# Mutations in a nanobody designed against D-dopachrome decarboxylase

Target, D-dopachrome decarboxylase from Panpulmonata: MPLCYLYTNKKESELKDGIESRIANVVAEVLGKPLERMIVTVVPNVRMFRRGNTEPTCTLEISAVGVFDAERNSTYSPTIKKLLQDELDLPAERCVIVYTDLDVNFVG

Starting nanobody binder, numbered sequentially along the chain: QVQLVESGGGLVQAEGSLRLSCLVSGDVDSIYIMGWYRQAPGKQREFVARIFFDGRTDYADSVRGRFTISKDNSKKTLYLQMGSLQPEDTAVYYCRLLSYTIYWGQGTQVTVSS

In silico complex, binder last:
Amino acid sequence: MPLCYLYTNKKESELKDGIESRIANVVAEVLGKPLERMIVTVVPNVRMFRRGNTEPTCTLEISAVGVFDAERNSTYSPTIKKLLQDELDLPAERCVIVYTDLDVNFVG
Amino acid sequence: QVQLVESGGGLVQAEGSLRLSCLVSGDVDSIYIMGWYRQAPGKQREFVARIFFDGRTDYADSVRGRFTISKDNSKKTLYLQMGSLQPEDTAVYYCRLLSYTIYWGQGTQVTVSS
């Protein structure tokens, strides 16, 4: 059950409709997980600081069972970062991806 | 609306070569992954090869070293160069595109005779 949280200091009105579904589609494909198991939450209008300022930025937190390690994460990141740049009109350096490996025994 | 049109299939003798093409038509702005899948009679559709927006490629073990995926962004065309073809490569080959949703082509038949 991949769990995605997108945080951004951009306003909700600046987000394109359907962003949740587009994130689900691309992340599911990249991780090799079923689309129907994707959970995506988008949280706009948050206060954020990054690289010395509060200019537009985002963080995508992705939690999943059994798909993350250093080598595989490096293969996922370029595609997912491109998606974030496309969705939010941000340069690559304003987009962060955080991967968290979940223990299946701690997922309800 | 987005359409994928495969071409280049046909009958070829074992050890022969074919080049498949997939033309992407329609208004698609973001293409993250393009790929080829195949389905032999009585079997499930299986992954063959994919190419990412940045040019990275992945191949199924059964075709690694024999098949080469490539794309031409200016022509909106995906290619699969298939070499050293064997009878077990016989299948319908489908083009697949990941944008903000998944698109499939209708497929092109590849038949490899012994």

None of these binders was made or assayed, and all structures and binding effects are computed predictions.

Mutant 1. Against the target, Ser30 to Tyr with Tyr32 to Arg, both in CDR1, made for a far worse predicted binder than the starting design. Originally both residues hydrogen-bonded to target Asp86, and the Tyr32 ring lay against target Val26, Thr79, Lys82 and Leu83. The mutant could not be placed reliably on the target. Arginine probably suited this largely nonpolar patch poorly, although the two mutations were not separated.

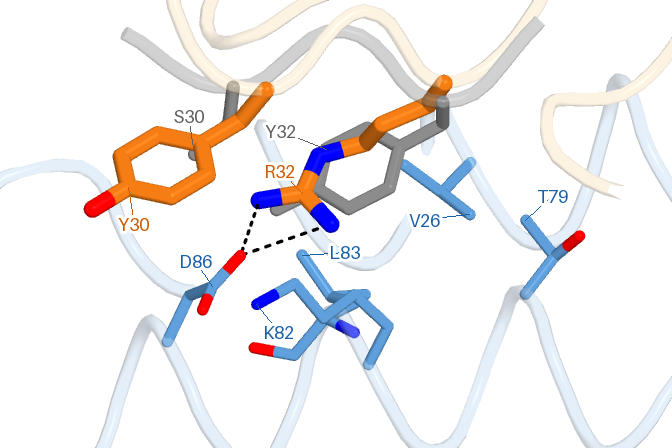
Ser30 to Tyr and Tyr32 to Arg, with old side chains in gray, new ones in orange, and target Val26, Thr79, Lys82, Leu83 and Asp86 in blue. Here and below, any dashes link polar atoms that lie close in one sampled model; the text counts only contacts that most of the models share.

Mutant 2. Tyr32 to Lys with Tyr100 to Gln was predicted to be affinity-reducing relative to the starting design, which remained the current lead. In CDR3, Tyr100 had rested on target Arg22 and Leu83, its backbone hydrogen-bonded to target Asn25. No dependable binding geometry emerged for the mutant. Exchanging aromatic rings for flexible polar chains plausibly cost packing against the target's helices.

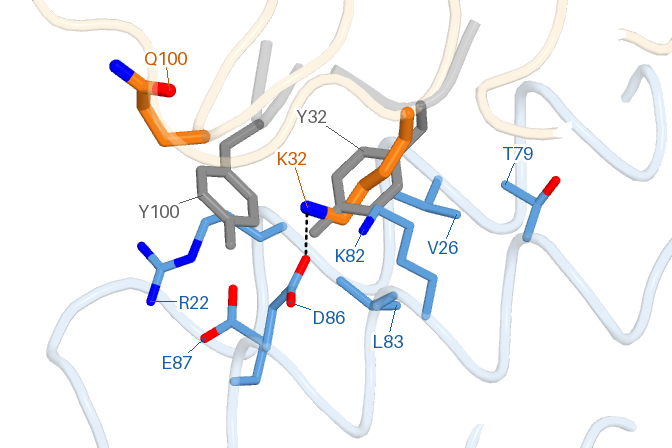
Tyr32 to Lys and Tyr100 to Gln, with target residues including Arg22, Val26, Leu83 and Asp86.

Mutant 3. Given Arg50 to Lys in CDR2, the binder was expected to bind the target better. Arg50 had only grazed target Glu29, whereas lysine formed a salt bridge with it and a hydrogen bond to its backbone. The shorter chain apparently positioned the same charge more usefully. Binder Phe52 and Asp54 gained packing on target Val30 and Pro78, respectively, while binder Phe53 left Pro78 and binder Tyr100 lost its bond to target Asn25. This mutant became the current lead.

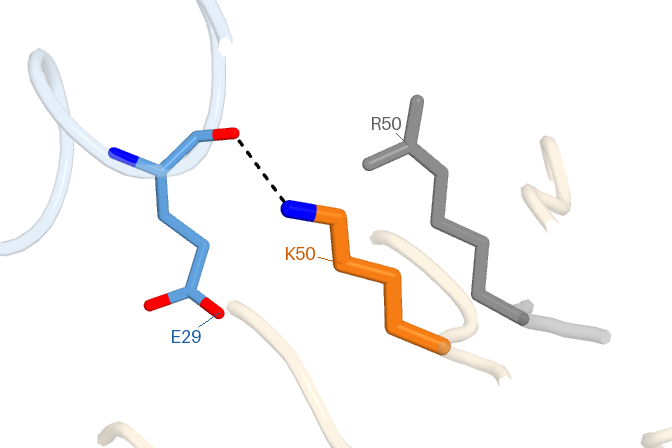
Arg50 to Lys beside target Glu29.

Mutant 4. In the Asp54 to Pro mutant, modelled recognition of the target was improved over the current lead. Both residues at this CDR2 position lay against target Pro78. Binder Arg56 gained a hydrogen bond to the backbone of target Val30, while binder Lys50 lost its bond to the target Glu29 backbone and binder Phe53 its packing on target Thr79. Proline may have matched the nonpolar Pro78 ring better than a carboxylate did, and may have stiffened the loop. The mutation was retained.

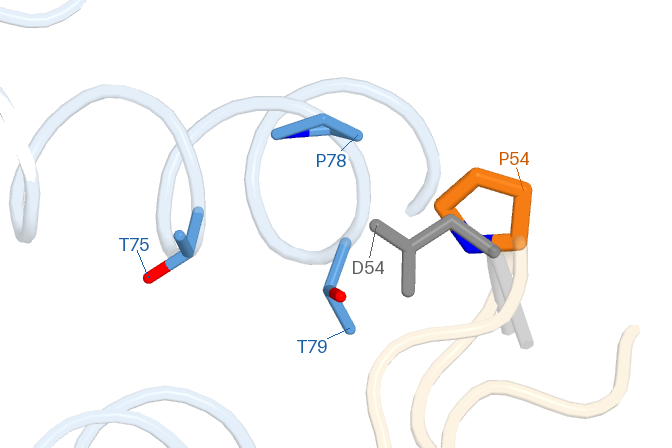
Asp54 to Pro with target Thr75, Pro78 and Thr79.

Mutant 5. The Phe53 to Trp change in CDR2 was roughly neutral for predicted binding. Like phenylalanine, tryptophan rested on target Lys82 and hydrogen-bonded through its backbone to target Thr79. The larger ring also reached target Pro78, but the added surface brought no evident benefit, and Phe53 was kept.

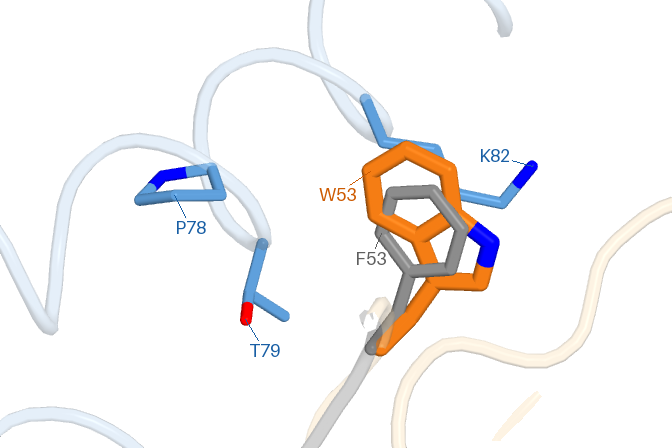
Phe53 to Trp with target Pro78, Thr79 and Lys82.

Mutant 6. Phe52 to Thr with Arg56 to Asn, both in CDR2, made for a much poorer predicted binder. Phe52 had covered target Glu29 and Val30, but threonine merely brushed target Thr79. Asn56 stayed against target Thr75 without bonding to the Val30 backbone. Binder Lys50 traded its Glu29 salt bridge for a bond to that residue's backbone, binder Leu98 gained contact with Glu29, and binder Phe53 lost its bond to Thr79. The shorter side chains probably could not span the interface, and the pair was discarded.

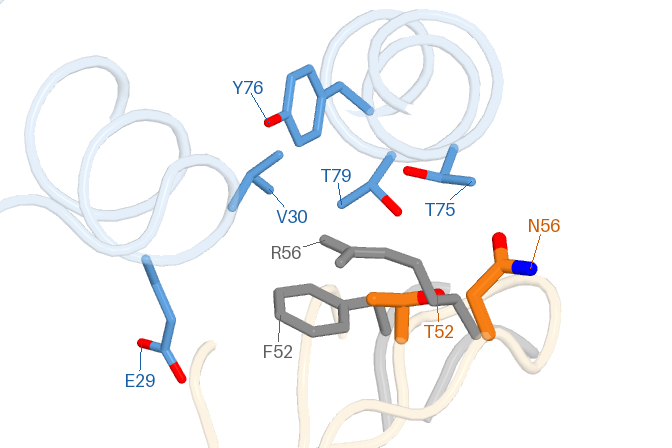
Phe52 to Thr and Arg56 to Asn with target Glu29, Val30, Thr75, Tyr76 and Thr79.

Mutant 7. Leu98 to Thr in CDR3 was computed to be affinity-reducing. Leucine had nestled against target Asn25 and Val26, whereas threonine instead hydrogen-bonded to target Glu29. The new polar contact apparently did not repay the lost nonpolar packing on this helix, and Leu98 stayed.

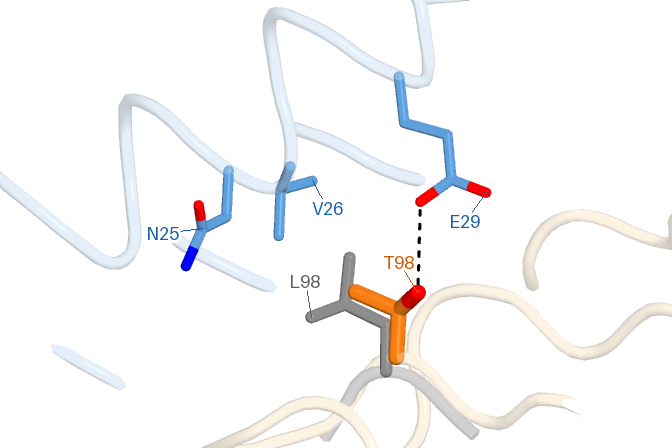
Leu98 to Thr with target Asn25, Val26 and Glu29.

Mutant 8. Given Phe53 to Gln and Pro54 to Tyr, the binder was expected to bind far worse. Gln53 touched and hydrogen-bonded to target Thr79, but lacked phenylalanine's backbone bond to that residue and its packing on target Lys82. Tyr54 still met target Pro78. Binder Lys50, Phe52 and Arg56 added contacts with target Glu29, Thr79 and Thr75, respectively. Losing the ring at 53 or the rigidity at 54 may have outweighed these gains, and neither mutation was kept.

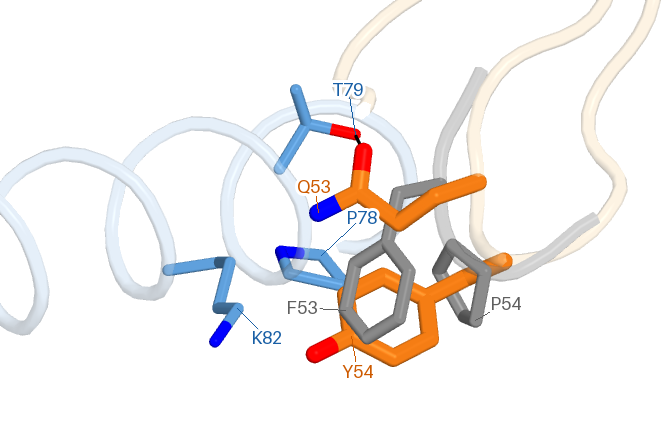
Phe53 to Gln and Pro54 to Tyr with target Pro78, Thr79 and Lys82.

Mutant 9. In the mutant combining Ser30 to Arg and Tyr100 to Asp, predicted recognition was improved over the current lead. Arg30 replaced serine's hydrogen bond to target Asp86 with packing and formed a salt bridge with target Glu87, though it also approached the positive charges of target Lys16 and Arg22. Asp100 scarcely reached Arg22, on which tyrosine had rested. The salt bridge may have helped, as may an acidic group near Arg22, but neither mutation could be credited alone. Both were carried forward.

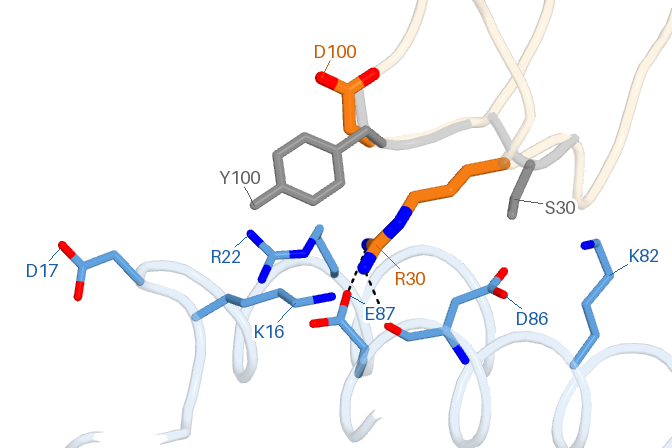
Ser30 to Arg and Tyr100 to Asp, with target residues including Lys16, Arg22, Asp86 and Glu87.

Mutant 10. The Ile33 to Lys and Lys50 to Arg changes together severely hurt predicted binding. Ile33, in CDR1, and Lys50 had both pressed against target Glu29, with Lys50 also pairing with its charge. The mutant's placement was too uncertain to assign contacts. It reversed the favorable mutation of mutant 3 and may have crowded positive charges around Glu29. The current lead was unchanged.

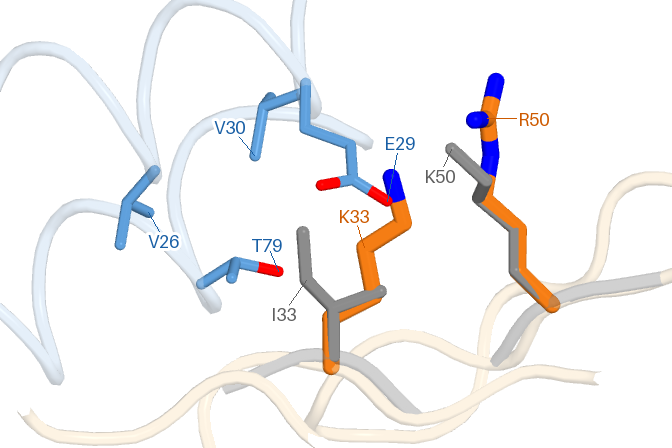
Ile33 to Lys and Lys50 to Arg, overlaid on the earlier design's pose, with target Val26, Glu29, Val30 and Thr79.

Mutant 11. Against the target, Arg56 to Gln made for a far weaker binder in the prediction. Glutamine preserved packing on target Thr75 but lost the hydrogen bond to the target Val30 backbone, as asparagine had in mutant 6. New contacts from binder Lys50 and Leu98 to target Glu29 did not compensate. Arginine's reach and hydrogen-donating tip thus appeared important, and it was retained.

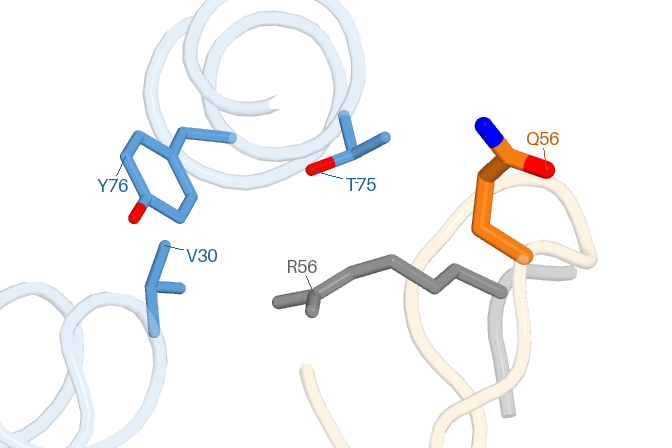
Arg56 to Gln with target Val30, Thr75 and Tyr76.

Mutant 12. Asp100 to Pro was predicted to be strongly affinity-reducing. Proline lay more closely against target Arg22 than aspartate had and gained a backbone hydrogen bond to target Asn25. Binder Arg56 added a bond to target Thr75, while binder Tyr32 lost its packing on target Asp86. These contacts did not readily explain so large a decline, which might have reflected the lost charge or a constrained CDR3 backbone. Asp100 was kept.

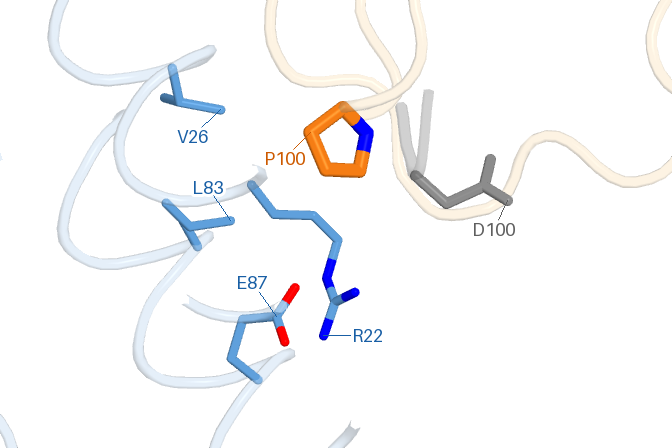
Asp100 to Pro with target Arg22, Val26, Leu83 and Glu87.

Mutant 13. Given Leu98 to Asp, the binder was expected to bind much more weakly. No trustworthy arrangement of the complex was obtained. Aspartate presumably gave up leucine's packing on target Asn25 and Val26, as threonine had, and also brought a negative charge near target Glu29. The mutation was dropped.

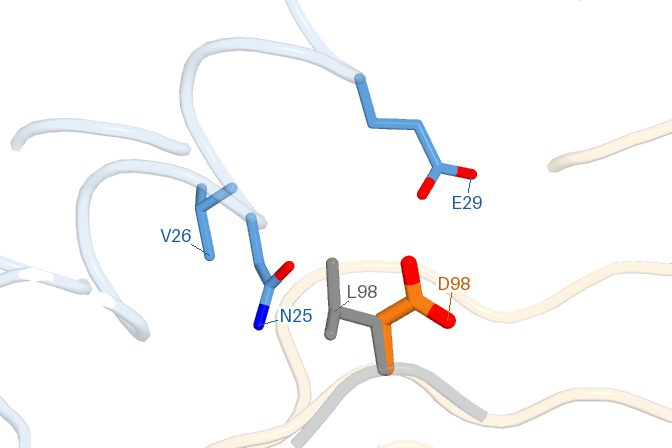
Leu98 to Asp, overlaid on the earlier design's pose, with target Asn25, Val26 and Glu29.

Mutant 14. With Phe52 to Leu and Arg96 to Leu, modelled recognition was poorer than in the current lead. Leu52 kept contact with target Val30 and added target Thr75. In CDR3, Leu96 touched target Glu29 but could not replace arginine's salt bridge to it. Binder Lys50 also lost its bridge to Glu29, and binder Arg30 drew away from target Glu87 and Arg22. Binder Ile33 gained packing on Val30, and binder Tyr37 touched and hydrogen-bonded to Glu29. Weaker charge pairing was a plausible cause, and neither mutation was adopted.

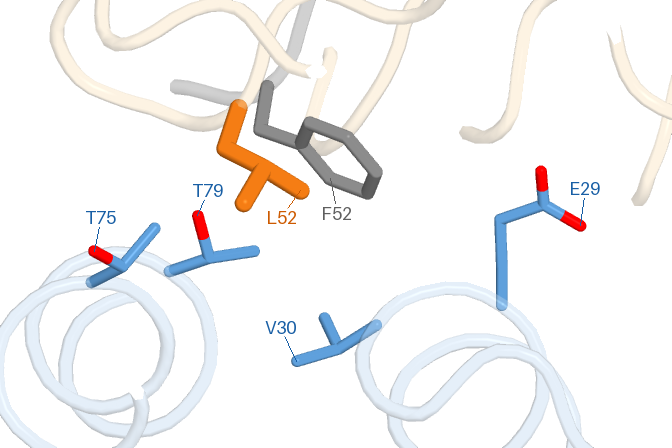
Phe52 to Leu with target Glu29, Val30, Thr75 and Thr79.

Mutant 15. The Tyr32 to Leu change greatly hurt predicted binding. Leucine still lay against target Val26, Lys82 and Leu83, but neither touched nor hydrogen-bonded to target Asp86. Binder Phe52 gained packing on target Glu29 and Thr79. Covering the nonpolar patch alone seemed insufficient, and Tyr32 remained.

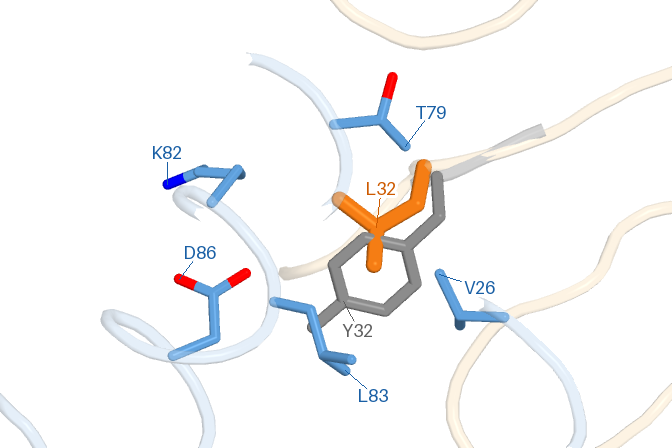
Tyr32 to Leu with target Val26, Thr79, Lys82, Leu83 and Asp86.

Mutant 16. Tyr32 to Phe made for a far worse predicted binder. The ring maintained its packing on target Val26, Lys82 and Leu83, but the hydrogen bond and packing with target Asp86 disappeared. Since only a hydroxyl group had been removed, the result pointed to its bond with Asp86 as an anchor of the interface. Tyrosine was retained.

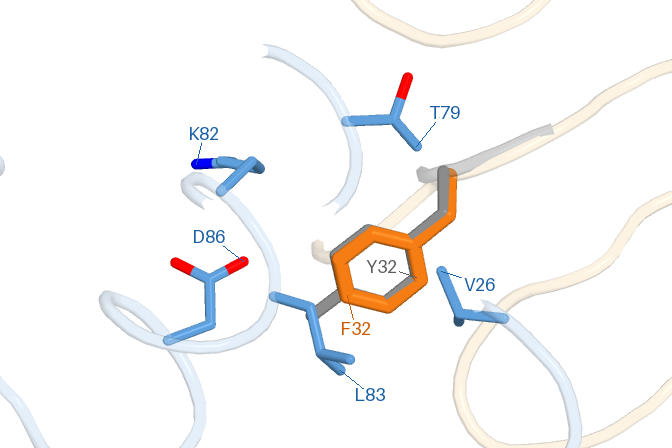
Tyr32 to Phe with target Val26, Thr79, Lys82, Leu83 and Asp86.

Mutant 17. Arg30 to Glu was computed to be affinity-reducing. Glutamate rested on target Lys82 and Asp86, but forfeited the salt bridge to target Glu87 and set its charge beside that of Asp86. Binder Arg56 shifted its hydrogen bond from the backbone of target Val30 to that of target Thr75. The acidic neighbors of position 30 apparently mattered more than the basic ones, and Arg30 stayed.

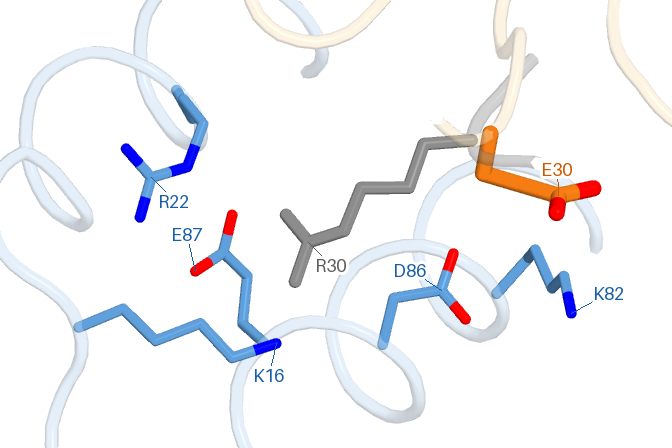
Arg30 to Glu with target Lys16, Arg22, Lys82, Asp86 and Glu87.

Mutant 18. Given Arg30 to Ser and Pro54 to Asp, both returns to starting residues, the binder was expected to bind far worse. Ser30 recovered its hydrogen bond to target Asp86 but lacked the bridge to target Glu87, while Asp54 remained on target Pro78. Binder Phe53 exchanged its backbone bond to target Thr79 for packing, and binder Arg56 lost its bond to target Val30. This agreed with proline helping to organize CDR2, although each mutation's share was unresolved. Neither was kept.

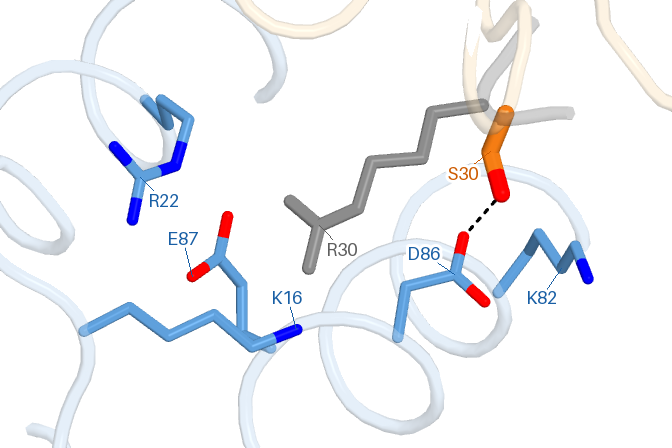
Arg30 to Ser with target Lys16, Arg22, Lys82, Asp86 and Glu87.

The best design overall was mutant 9, which carried Ser30 to Arg, Arg50 to Lys, Asp54 to Pro and Tyr100 to Asp. It was predicted to bind far better than the starting design, and its interface was modelled with confidence.

Final sequence: QVQLVESGGGLVQAEGSLRLSCLVSGDVDRIYIMGWYRQAPGKQREFVAKIFFPGRTDYADSVRGRFTISKDNSKKTLYLQMGSLQPEDTAVYYCRLLSDTIYWGQGTQVTVSS

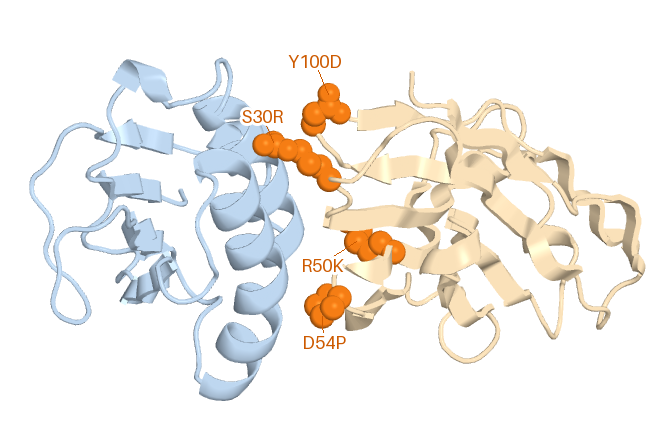
The whole final complex, with the target in pale blue, the binder in pale orange and the side chains that differ from the start as orange spheres.

On this mostly helical site, the predictions favored a binder that combined nonpolar packing with well-placed polar groups. Single mutations gave the clearest support to tyrosine at binder position 32, with its ring on target Val26, Lys82 and Leu83 and its hydroxyl at Asp86; to arginine at 56, reaching the target Val30 backbone; and to leucine at 98, against target Asn25 and Val26. Positive side chains were favored opposite the target's acids: lysine rather than arginine at 50 for Glu29, probably assisted by binder Arg96, and arginine at 30 for Glu87. In CDR2, proline was preferred at 54, either phenylalanine or tryptophan served at 53, and phenylalanine at 52 was supported only by paired mutations.

The predictions disfavored removing the hydroxyl at binder position 32, shortening the side chain at 56, placing a small polar or acidic residue at 98, reversing the charge at 30, and replacing aspartate with proline at 100. Preserving the specific interactions with target Glu29, Val30 and Asp86 appeared to matter more than adding contacts elsewhere.